Replacements in an antibody against the MGS-like domain of carbamoyl phosphate synthase

The target was the MGS-like domain of the carbamoyl phosphate synthase large chain from Pediococcus pentosaceus: MHMPDHGKVLITVKDEDKGEAIDFARRFWELGYQLVATKGTAQTLAAHGLKVETVGKMTEENNIVDRIHDHRIQMVINTISDSTTSAADGIKIRSTALTYGVPLFTALDTVDAILQVLESQAFTTLHL

The starting antibody Fv, numbered sequentially along each chain, was: VH: EVQLVQSGAEVKKPGSSVKVSCKASGGTIRSDYVSWVRQAPGQGLEWMGVILPIRGRTNYAQKFQGRVTITADESTSTAYMELSSLRSEDTAVYYCARESRLPNSGISWGQGTLVTVSS VL: NFMLTQPHSVSESPGKTVTISCTRSSGSIGTEWVQWYQQRPGSAPTTVIYEYNKRPSGVPDRFSGSIDSSSNSASLTISGLKTEDEADYYCQSGFGSYGPAVFGGGTKLTVL

Here is the predicted structure of the unmutated complex.
Amino acid sequence: MHMPDHGKVLITVKDEDKGEAIDFARRFWELGYQLVATKGTAQTLAAHGLKVETVGKMTEENNIVDRIHDHRIQMVINTISDSTTSAADGIKIRSTALTYGVPLFTALDTVDAILQVLESQAFTTLHL
Amino acid sequence: EVQLVQSGAEVKKPGSSVKVSCKASGGTIRSDYVSWVRQAPGQGLEWMGVILPIRGRTNYAQKFQGRVTITADESTSTAYMELSSLRSEDTAVYYCARESRLPNSGISWGQGTLVTVSS
Amino acid sequence: NFMLTQPHSVSESPGKTVTISCTRSSGSIGTEWVQWYQQRPGSAPTTVIYEYNKRPSGVPDRFSGSIDSSSNSASLTISGLKTEDEADYYCQSGFGSYGPAVFGGGTKLTVL
């Protein structure tokens, strides 16, 4: 899967992952990515000083699925909660990302590994 | 707040090149998008291109592809825009604009650099 | 690709309220943030609204921004008009921070 070097990163995570998500979101933002999140996640990120775009509910126009379909989201970070409503949304987000070839990360250890690679590449670029 | 200070006005002949600088004070441009926008006399704003210094990446408007080069020097917090093969229709005020790192700040604009191309 | 259409000019009396529209030609206005810039004659643009409806520090609260999905437009509203508000106003959206910026054609505001 091709890793984008810019664009919008959708972050939508279950509550127990929100603490780690703040760190990951800050690191993506410092690398020049734009942050997109659902309302609850977006409120958390904004409360920690991050610039984030809020995306609408699945029932609204221009929702997460529409944005993924239109290639307006370049990377998806999604963890599923035990809530049946959140789980259904998560499955739809994941299936849409896979269908349209948008990089999808569902495990925070994988996100940390990818960020370490991207951060290493950015350091090398600045010192050339 | 980061301020953008651009180099002074220039008068150029057709066929020559101009390089305009945009220095950010009070911060770094490493993780910022720095855009270049021009405005011909009496006209609106026209996007020319953008650089993201941390990624070493540029994106240029198709109209200027092949004539514009945007660069950045992180050590001096300065972005540059060079426009080659100048024509009289390139007479304009050239602005740099920076997306702020602060969530409650918008786009910061440089003061503008008048480039006059006269035969 | 999309265009942003603004009225060429608007005018209103001091103390009154004016609204400047910015209509997006294709795709939803909610897809990408909209900024508003004020440009006084002979000066560089300055940001009066960013991210649809947020004001930078130092911009008076009589400036406000909104979007309307039914008309697919953004609006800049200036209440309590002052003569110093006389300027050109540009809306701007685009294709993200790395993609092309799309500017409206500009609106000349006259305060009579």

Every structure and every effect on binding described here was inferred by computation, and none was measured.

Mutant 1. We began with heavy R55->H in CDR-H2, which ranked about the same as the starting design, our first reference. The arginine had rested against target D5 and hydrogen-bonded to its backbone. In a shifted pose, the shorter histidine made the same kinds of contact with target L31 instead. One backbone partner had apparently stood in for another, and we kept the arginine.

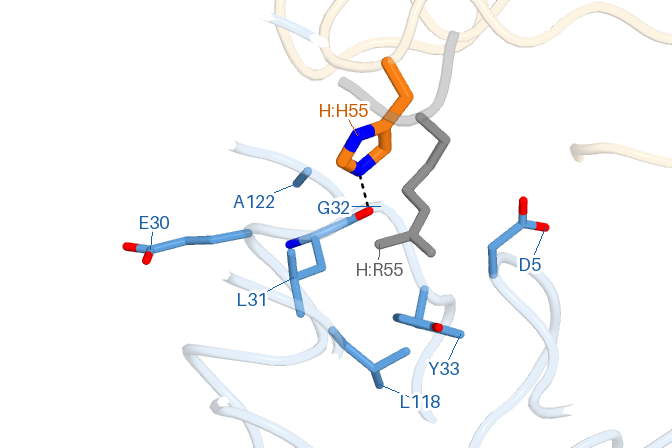
Heavy R55->H near target D5, L31 and G32, with the old side chain in gray, the new one in orange and target residues in blue. Only one of the repeated predictions is pictured each time, with dashes for its possible hydrogen bonds; the discussion ignores those that don't recur across predictions.

Mutant 2. With heavy R57->I, in the same loop, predicted affinity increased. The arginine had formed a salt bridge with target D5, whereas isoleucine lay against target H6. Nearby, heavy R55 gained a hydrogen bond to the target L31 backbone and the heavy R101 backbone gained one to target W29, although heavy S31 let go of target E30. Exposed salt bridges compete with water, so an uncharged side chain against the histidine ring may have been worth more. This mutant became the reference.

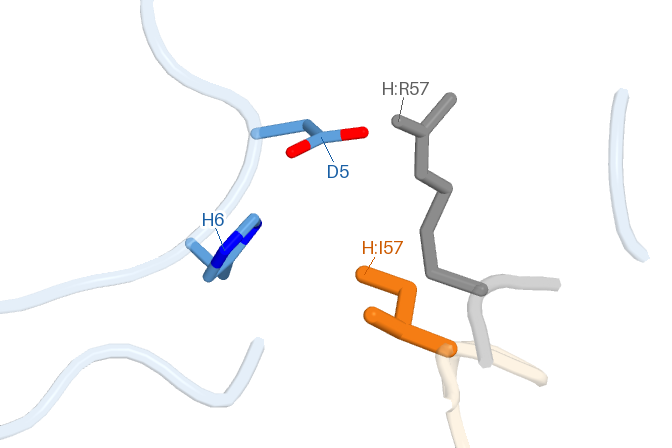
Heavy R57->I beside target D5 and H6.

Mutant 3. Next came heavy P103->Y in CDR-H3 with light W33->Y in the framework, and the predicted effect was neutral. The proline had touched target G49, L50 and K51, while its successor only grazed that lysine. Light Y33 gave up the tryptophan's contact with target K51, but stayed against target E53 and added a hydrogen bond to it. The pose shifted, gains and losses may have cancelled, and neither replacement was kept.

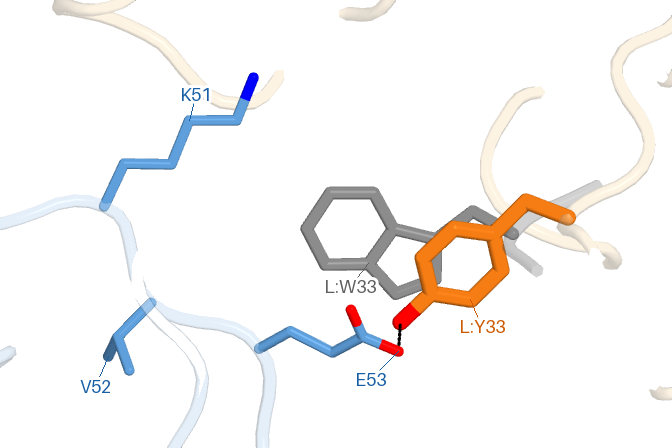
Light W33->Y with target K51, V52 and E53.

Mutant 4. Combining the reversion heavy I57->R with heavy R101->P in CDR-H3 was predicted to destabilize the complex severely. In the reference, heavy I57 touched target H6, while heavy R101 lay across target W29 and G32 and hydrogen-bonded to the backbone of target W29 and Y33. The mutant could not be placed reliably on the target, so there were no new contacts to compare, and this pair alone could not apportion the blame.

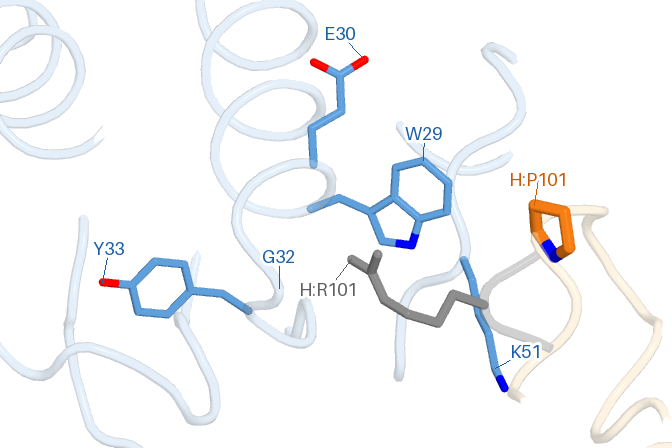
The site of heavy R101->P, with target W29, G32, Y33 and K51.

Mutant 5. Light G30->R, in CDR-L1, left predicted affinity essentially unchanged. The glycine had used its backbone to hydrogen-bond with target N62 and R67, and arginine retained the bond to N62. Its long, charged side chain found no steady partner, which suggested that there was room here but little reward for filling it. The reference stood.

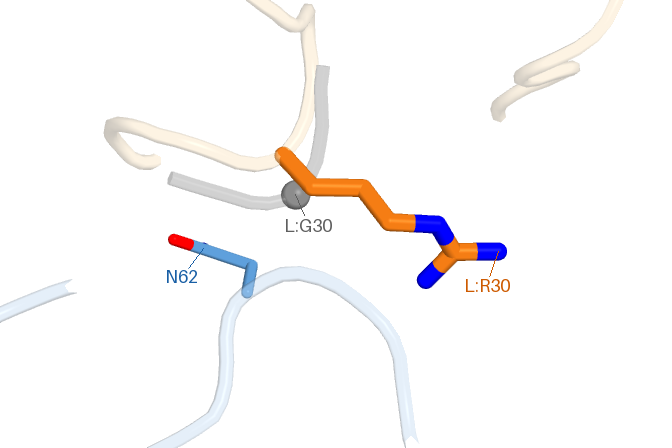
Light G30->R next to target N62.

Mutant 6. In CDR-H1, heavy S31->Y ranked level with the reference. The serine had no lasting target contact in this background, and the larger tyrosine reached target E30. Elsewhere, heavy I54 gained contact with target L31, but the salt bridge from heavy E99 to target K51 disappeared. A ring laid against a glutamate seemed to bring no net benefit, and it was not carried forward.

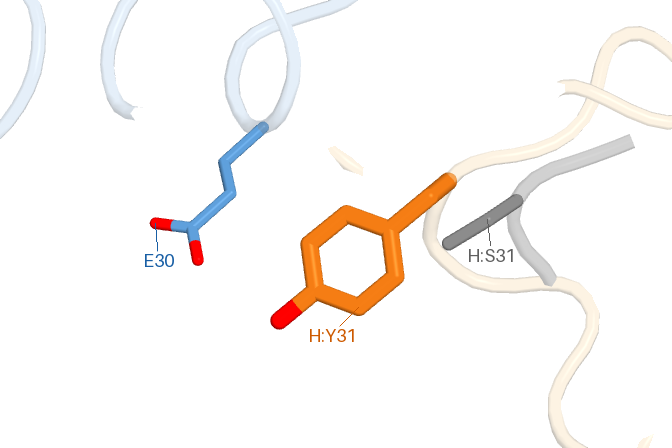
Heavy S31->Y next to target E30.

Mutant 7. Predicted affinity decreased with heavy I54->R in CDR-H2. The isoleucine had only brushed target E30 and L126, and the arginine settled against target L31. That put a charge beside a hydrophobic side chain without a salt bridge to compensate. Meanwhile, heavy R101 lost its hydrogen bonds to target W29 and its contact with target G32. Either cost could have explained the result.

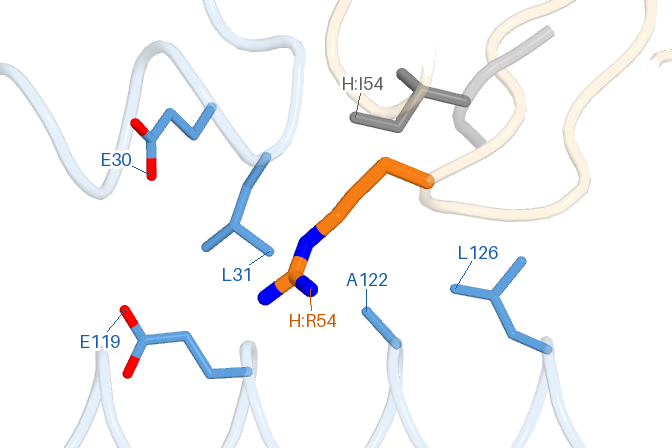
Heavy I54->R among target E30, L31, E119, A122 and L126.

Mutant 8. Light F95->W, in CDR-L3, was predicted neither to stabilize nor to destabilize the complex. Both rings leaned on target R72. An aromatic face generally suits an arginine side chain, and phenylalanine apparently supplied as much of one as this site could use, so it stayed.

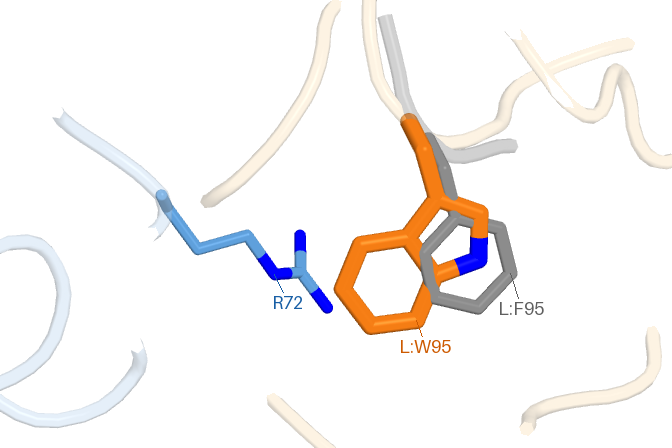
Light F95->W beside target R72.

Mutant 9. For light E32->S in CDR-L1, the predicted effect was strongly negative. The glutamate had formed salt bridges with target K8 and R72, and the short, neutral serine managed only a hydrogen bond to R72. Heavy P103 also came away from target G49 and L50, and light G30 lost its bond to target N62. New contacts, such as light T31 against target D70, did not make up for this. The likely lesson was that this basic patch needed a negative charge opposite it.

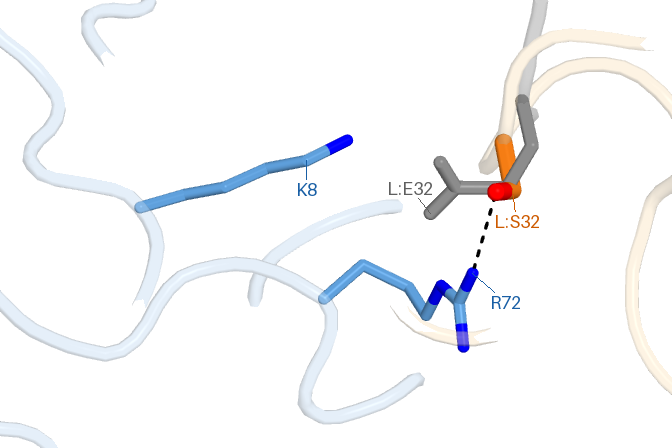
Light E32->S with target K8 and R72.

Mutant 10. Heavy R101->Q ranked slightly worse than the reference. Glutamine still lay against target W29 and still hydrogen-bonded to it through its own backbone. What went missing were the arginine's side-chain bonds to the backbone of target W29 and Y33, along with its contact with target G32. The small penalty suggested that these helped without being essential, and that glutamine offered nothing in exchange.

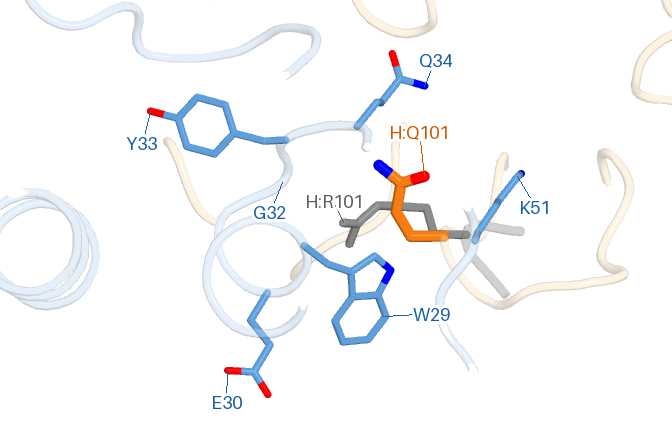
Heavy R101->Q near target W29, G32 and Y33.

Mutant 11. With heavy I57->Y, predicted affinity held steady. Tyrosine rested on target H6 just as isoleucine had. Taken with mutant 2, this suggested that the position accepted either an aliphatic or an aromatic side chain against the histidine, in preference to arginine. Isoleucine remained in the reference.

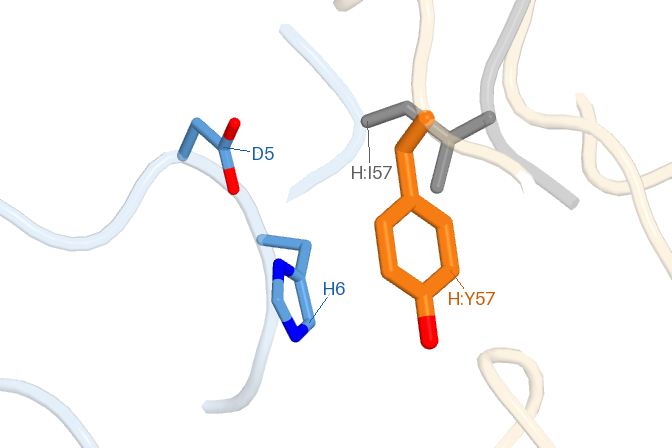
Heavy I57->Y beside target D5 and H6.

Mutant 12. Heavy I57->R together with light G30->R was predicted to destabilize the complex. Heavy R57 recovered its salt bridge with target D5 and hydrogen-bonded to target H6 instead of packing against it. Light R30 kept the backbone bonds to target N62 and R67 and also leaned on N62. Because light G30->R alone had been neutral in mutant 5, the reversion was the likely cause, however attractive its polar contacts looked.

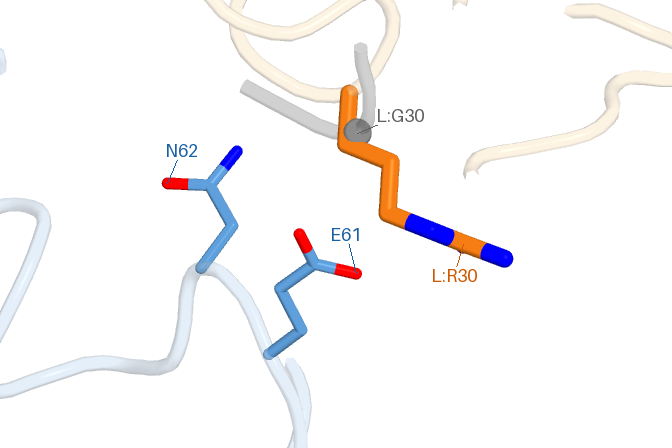
Light G30->R with target E61 and N62.

Mutant 13. Pairing heavy R101->P with light Y98->F in CDR-L3 had no appreciable predicted effect. Light F98 kept the tyrosine's contact with target H6. Proline could not make the arginine's side-chain hydrogen bonds, but in a shifted pose it stayed against target W29 and formed a backbone-to-backbone bond with target K51, which may have compensated. So proline was tolerable in this company, and the large loss in mutant 4 probably depended on its pairing with heavy R57. Neither replacement was adopted.

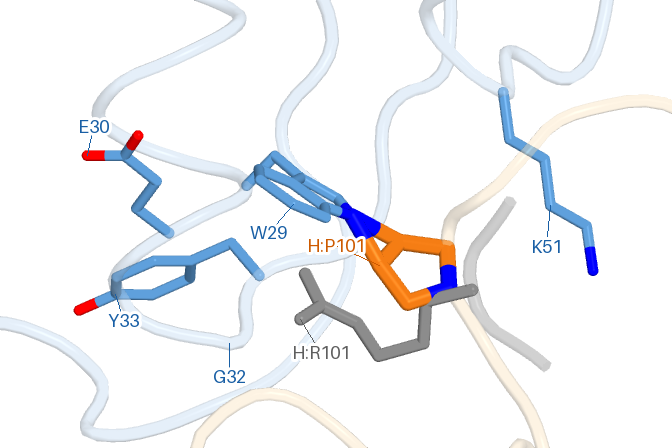
Heavy R101->P near target W29, G32, Y33 and K51.

Mutant 14. Heavy P103->S increased predicted affinity slightly. The proline had sat against target G49, L50 and K51, yet the serine made no persistent contact, so the local picture did not explain the gain. Farther away, heavy S31 regained its hydrogen bond and packing with target E30, and heavy Y33 met target G32. Perhaps a less constrained CDR-H3 let the neighboring loop settle. This became the reference, now carrying heavy I57 and S103.

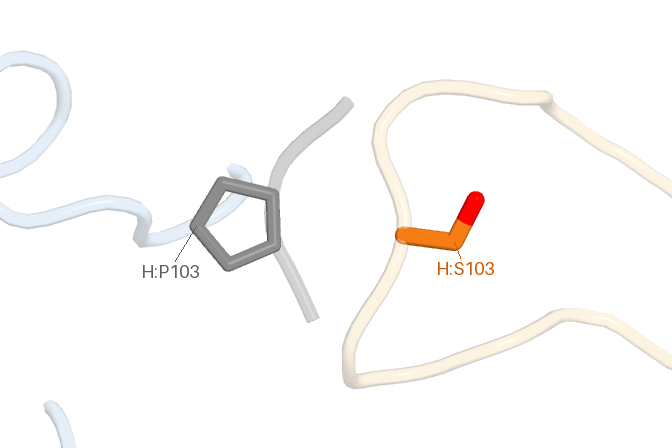
Heavy P103->S, with the old binder laid onto the new pose and no target residue near enough to be drawn.

Mutant 15. On this reference, heavy S31->Y ranked worse. Tyrosine touched target E30, as it had in mutant 6, but this time it displaced a serine that was hydrogen-bonded to that residue's backbone. Heavy Y33 also lost contact with target G32, and heavy R55 with target L31. The same replacement had gone from neutral to costly, plausibly because the serine now had a job to do.

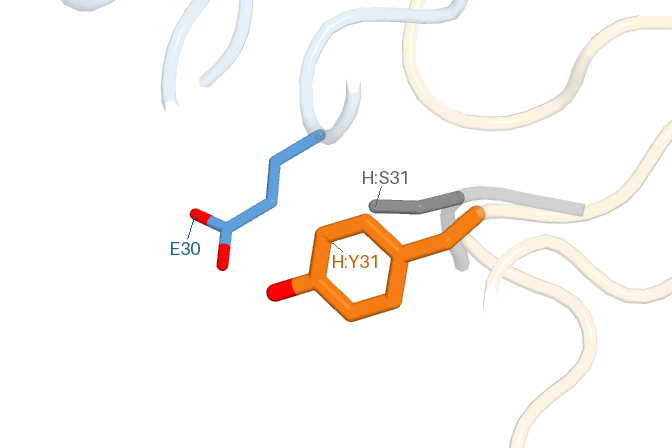
Heavy S31->Y beside target E30.

Mutant 16. The predicted effect of heavy S100->W with heavy L102->W, both in CDR-H3, was negative. Heavy W100 only skimmed target K51, like the serine before it. Heavy W102 packed against target W29 and E30, where leucine had hardly reached W29. However, heavy S31 and Y33 lost their packing on target E30 and G32, respectively. The added bulk may have unseated CDR-H1, although we could not assign that to either tryptophan.

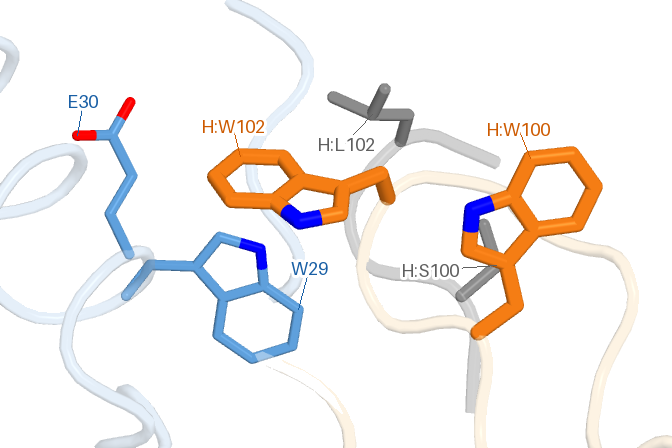
Heavy S100->W and L102->W with target W29 and E30.

Mutant 17. Light G30->R, now in the heavy S103 background, ranked about equal to the reference. It preserved the glycine's backbone bond to target N62, and this time its side chain lay against target E61 and formed a salt bridge. The cost of ordering and partly desolvating a flexible arginine may have offset that attraction. The reference did not change.

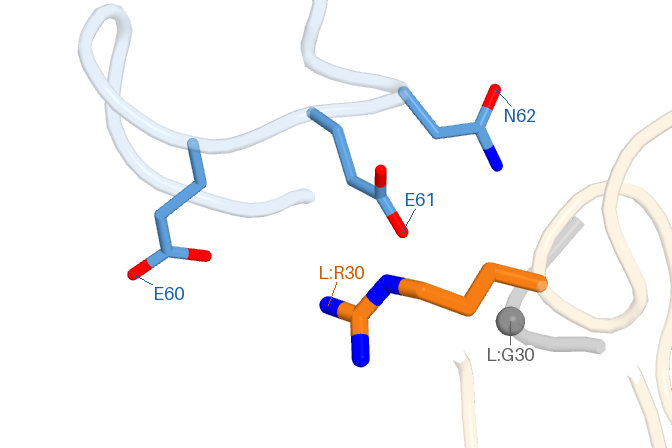
Light G30->R near target E60, E61 and N62.

Mutant 18. Light S97->N, in CDR-L3, decreased predicted affinity. Asparagine kept the serine's backbone bond and packing with target Q34 and even added a side-chain hydrogen bond. The cost seemed to lie elsewhere: heavy R101 lost its packing on target W29 and came close to the like charge of target K51, while heavy S31 no longer packed against target E30. The larger side chain may have disturbed the fit of the heavy chain.

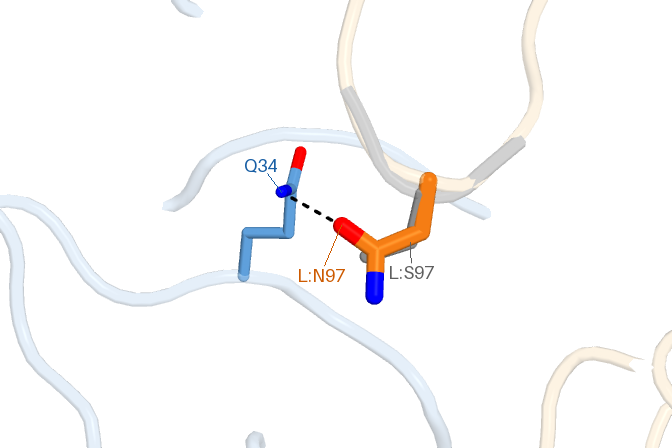
Light S97->N beside target Q34.

Mutant 19. Heavy E99->D in CDR-H3, together with light G30->R, was predicted to stabilize the complex. Aspartate kept the salt bridge to target K51 with a shorter side chain. Along the same loop, the heavy S100 backbone gained a hydrogen bond to target W29, and heavy S103 bonded to the backbone of target G49. Light R30 lost the glycine's backbone bond and only grazed target E61 and N62. Since it had been neutral alone in mutant 17, the comparison pointed to the aspartate, which perhaps drew CDR-H3 closer, although it might have needed the arginine's presence. Both replacements were kept.

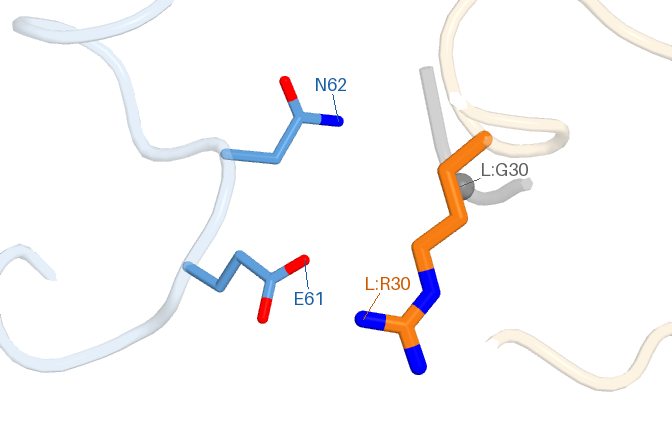
Light G30->R beside target E61 and N62.

Mutant 19 was the best design overall. Carrying heavy R57->I, E99->D and P103->S and light G30->R, it ranked far better than the start, and its interface was predicted with confidence. Its sequence was: VH: EVQLVQSGAEVKKPGSSVKVSCKASGGTIRSDYVSWVRQAPGQGLEWMGVILPIRGITNYAQKFQGRVTITADESTSTAYMELSSLRSEDTAVYYCARDSRLSNSGISWGQGTLVTVSS VL: NFMLTQPHSVSESPGKTVTISCTRSSGSIRTEWVQWYQQRPGSAPTTVIYEYNKRPSGVPDRFSGSIDSSSNSASLTISGLKTEDEADYYCQSGFGSYGPAVFGGGTKLTVL

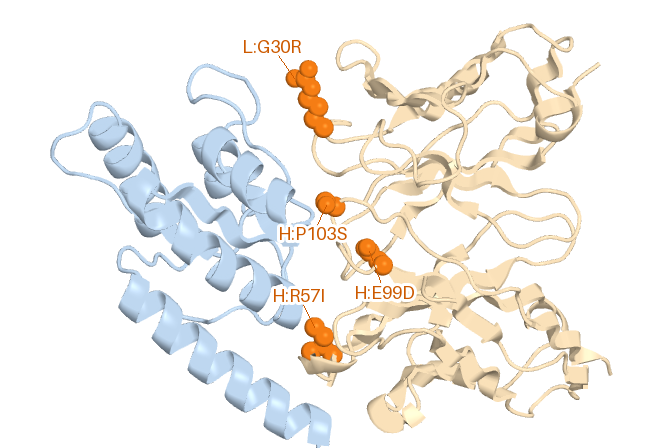
The whole final complex, with the target in pale blue, the binder in pale orange and the side chains that differ from the start as orange spheres.

So what did this target want from a binder? The predictions favored acidic side chains opposite its lysines. Light E32 faced target K8, and exchanging it for serine was the most damaging single replacement. Heavy D99 and light E51 faced target K51, with aspartate preferred to glutamate at heavy 99, at least alongside light R30.

Along target W29 to Q34, the predictions favored close packing and backbone hydrogen bonds. Small serines suited heavy 31 and light 97, and arginine suited heavy 101 slightly better than glutamine. Serine also had a slight edge at heavy 103, near target G49. Against target H6, they favored an uncharged isoleucine or tyrosine at heavy 57, with the ring of light Y98 on the same histidine.

The predictions argued against arginine at heavy 57, or at heavy 54, where isoleucine met the hydrophobic target L31 and A122. They also disfavored paired tryptophans at heavy 100 and 102, asparagine at light 97, and tyrosine at heavy 31 once its serine was engaged. Extra bulk or an added salt bridge was not enough to raise predicted affinity, which seemed to depend more on how well the loops sat on the target together.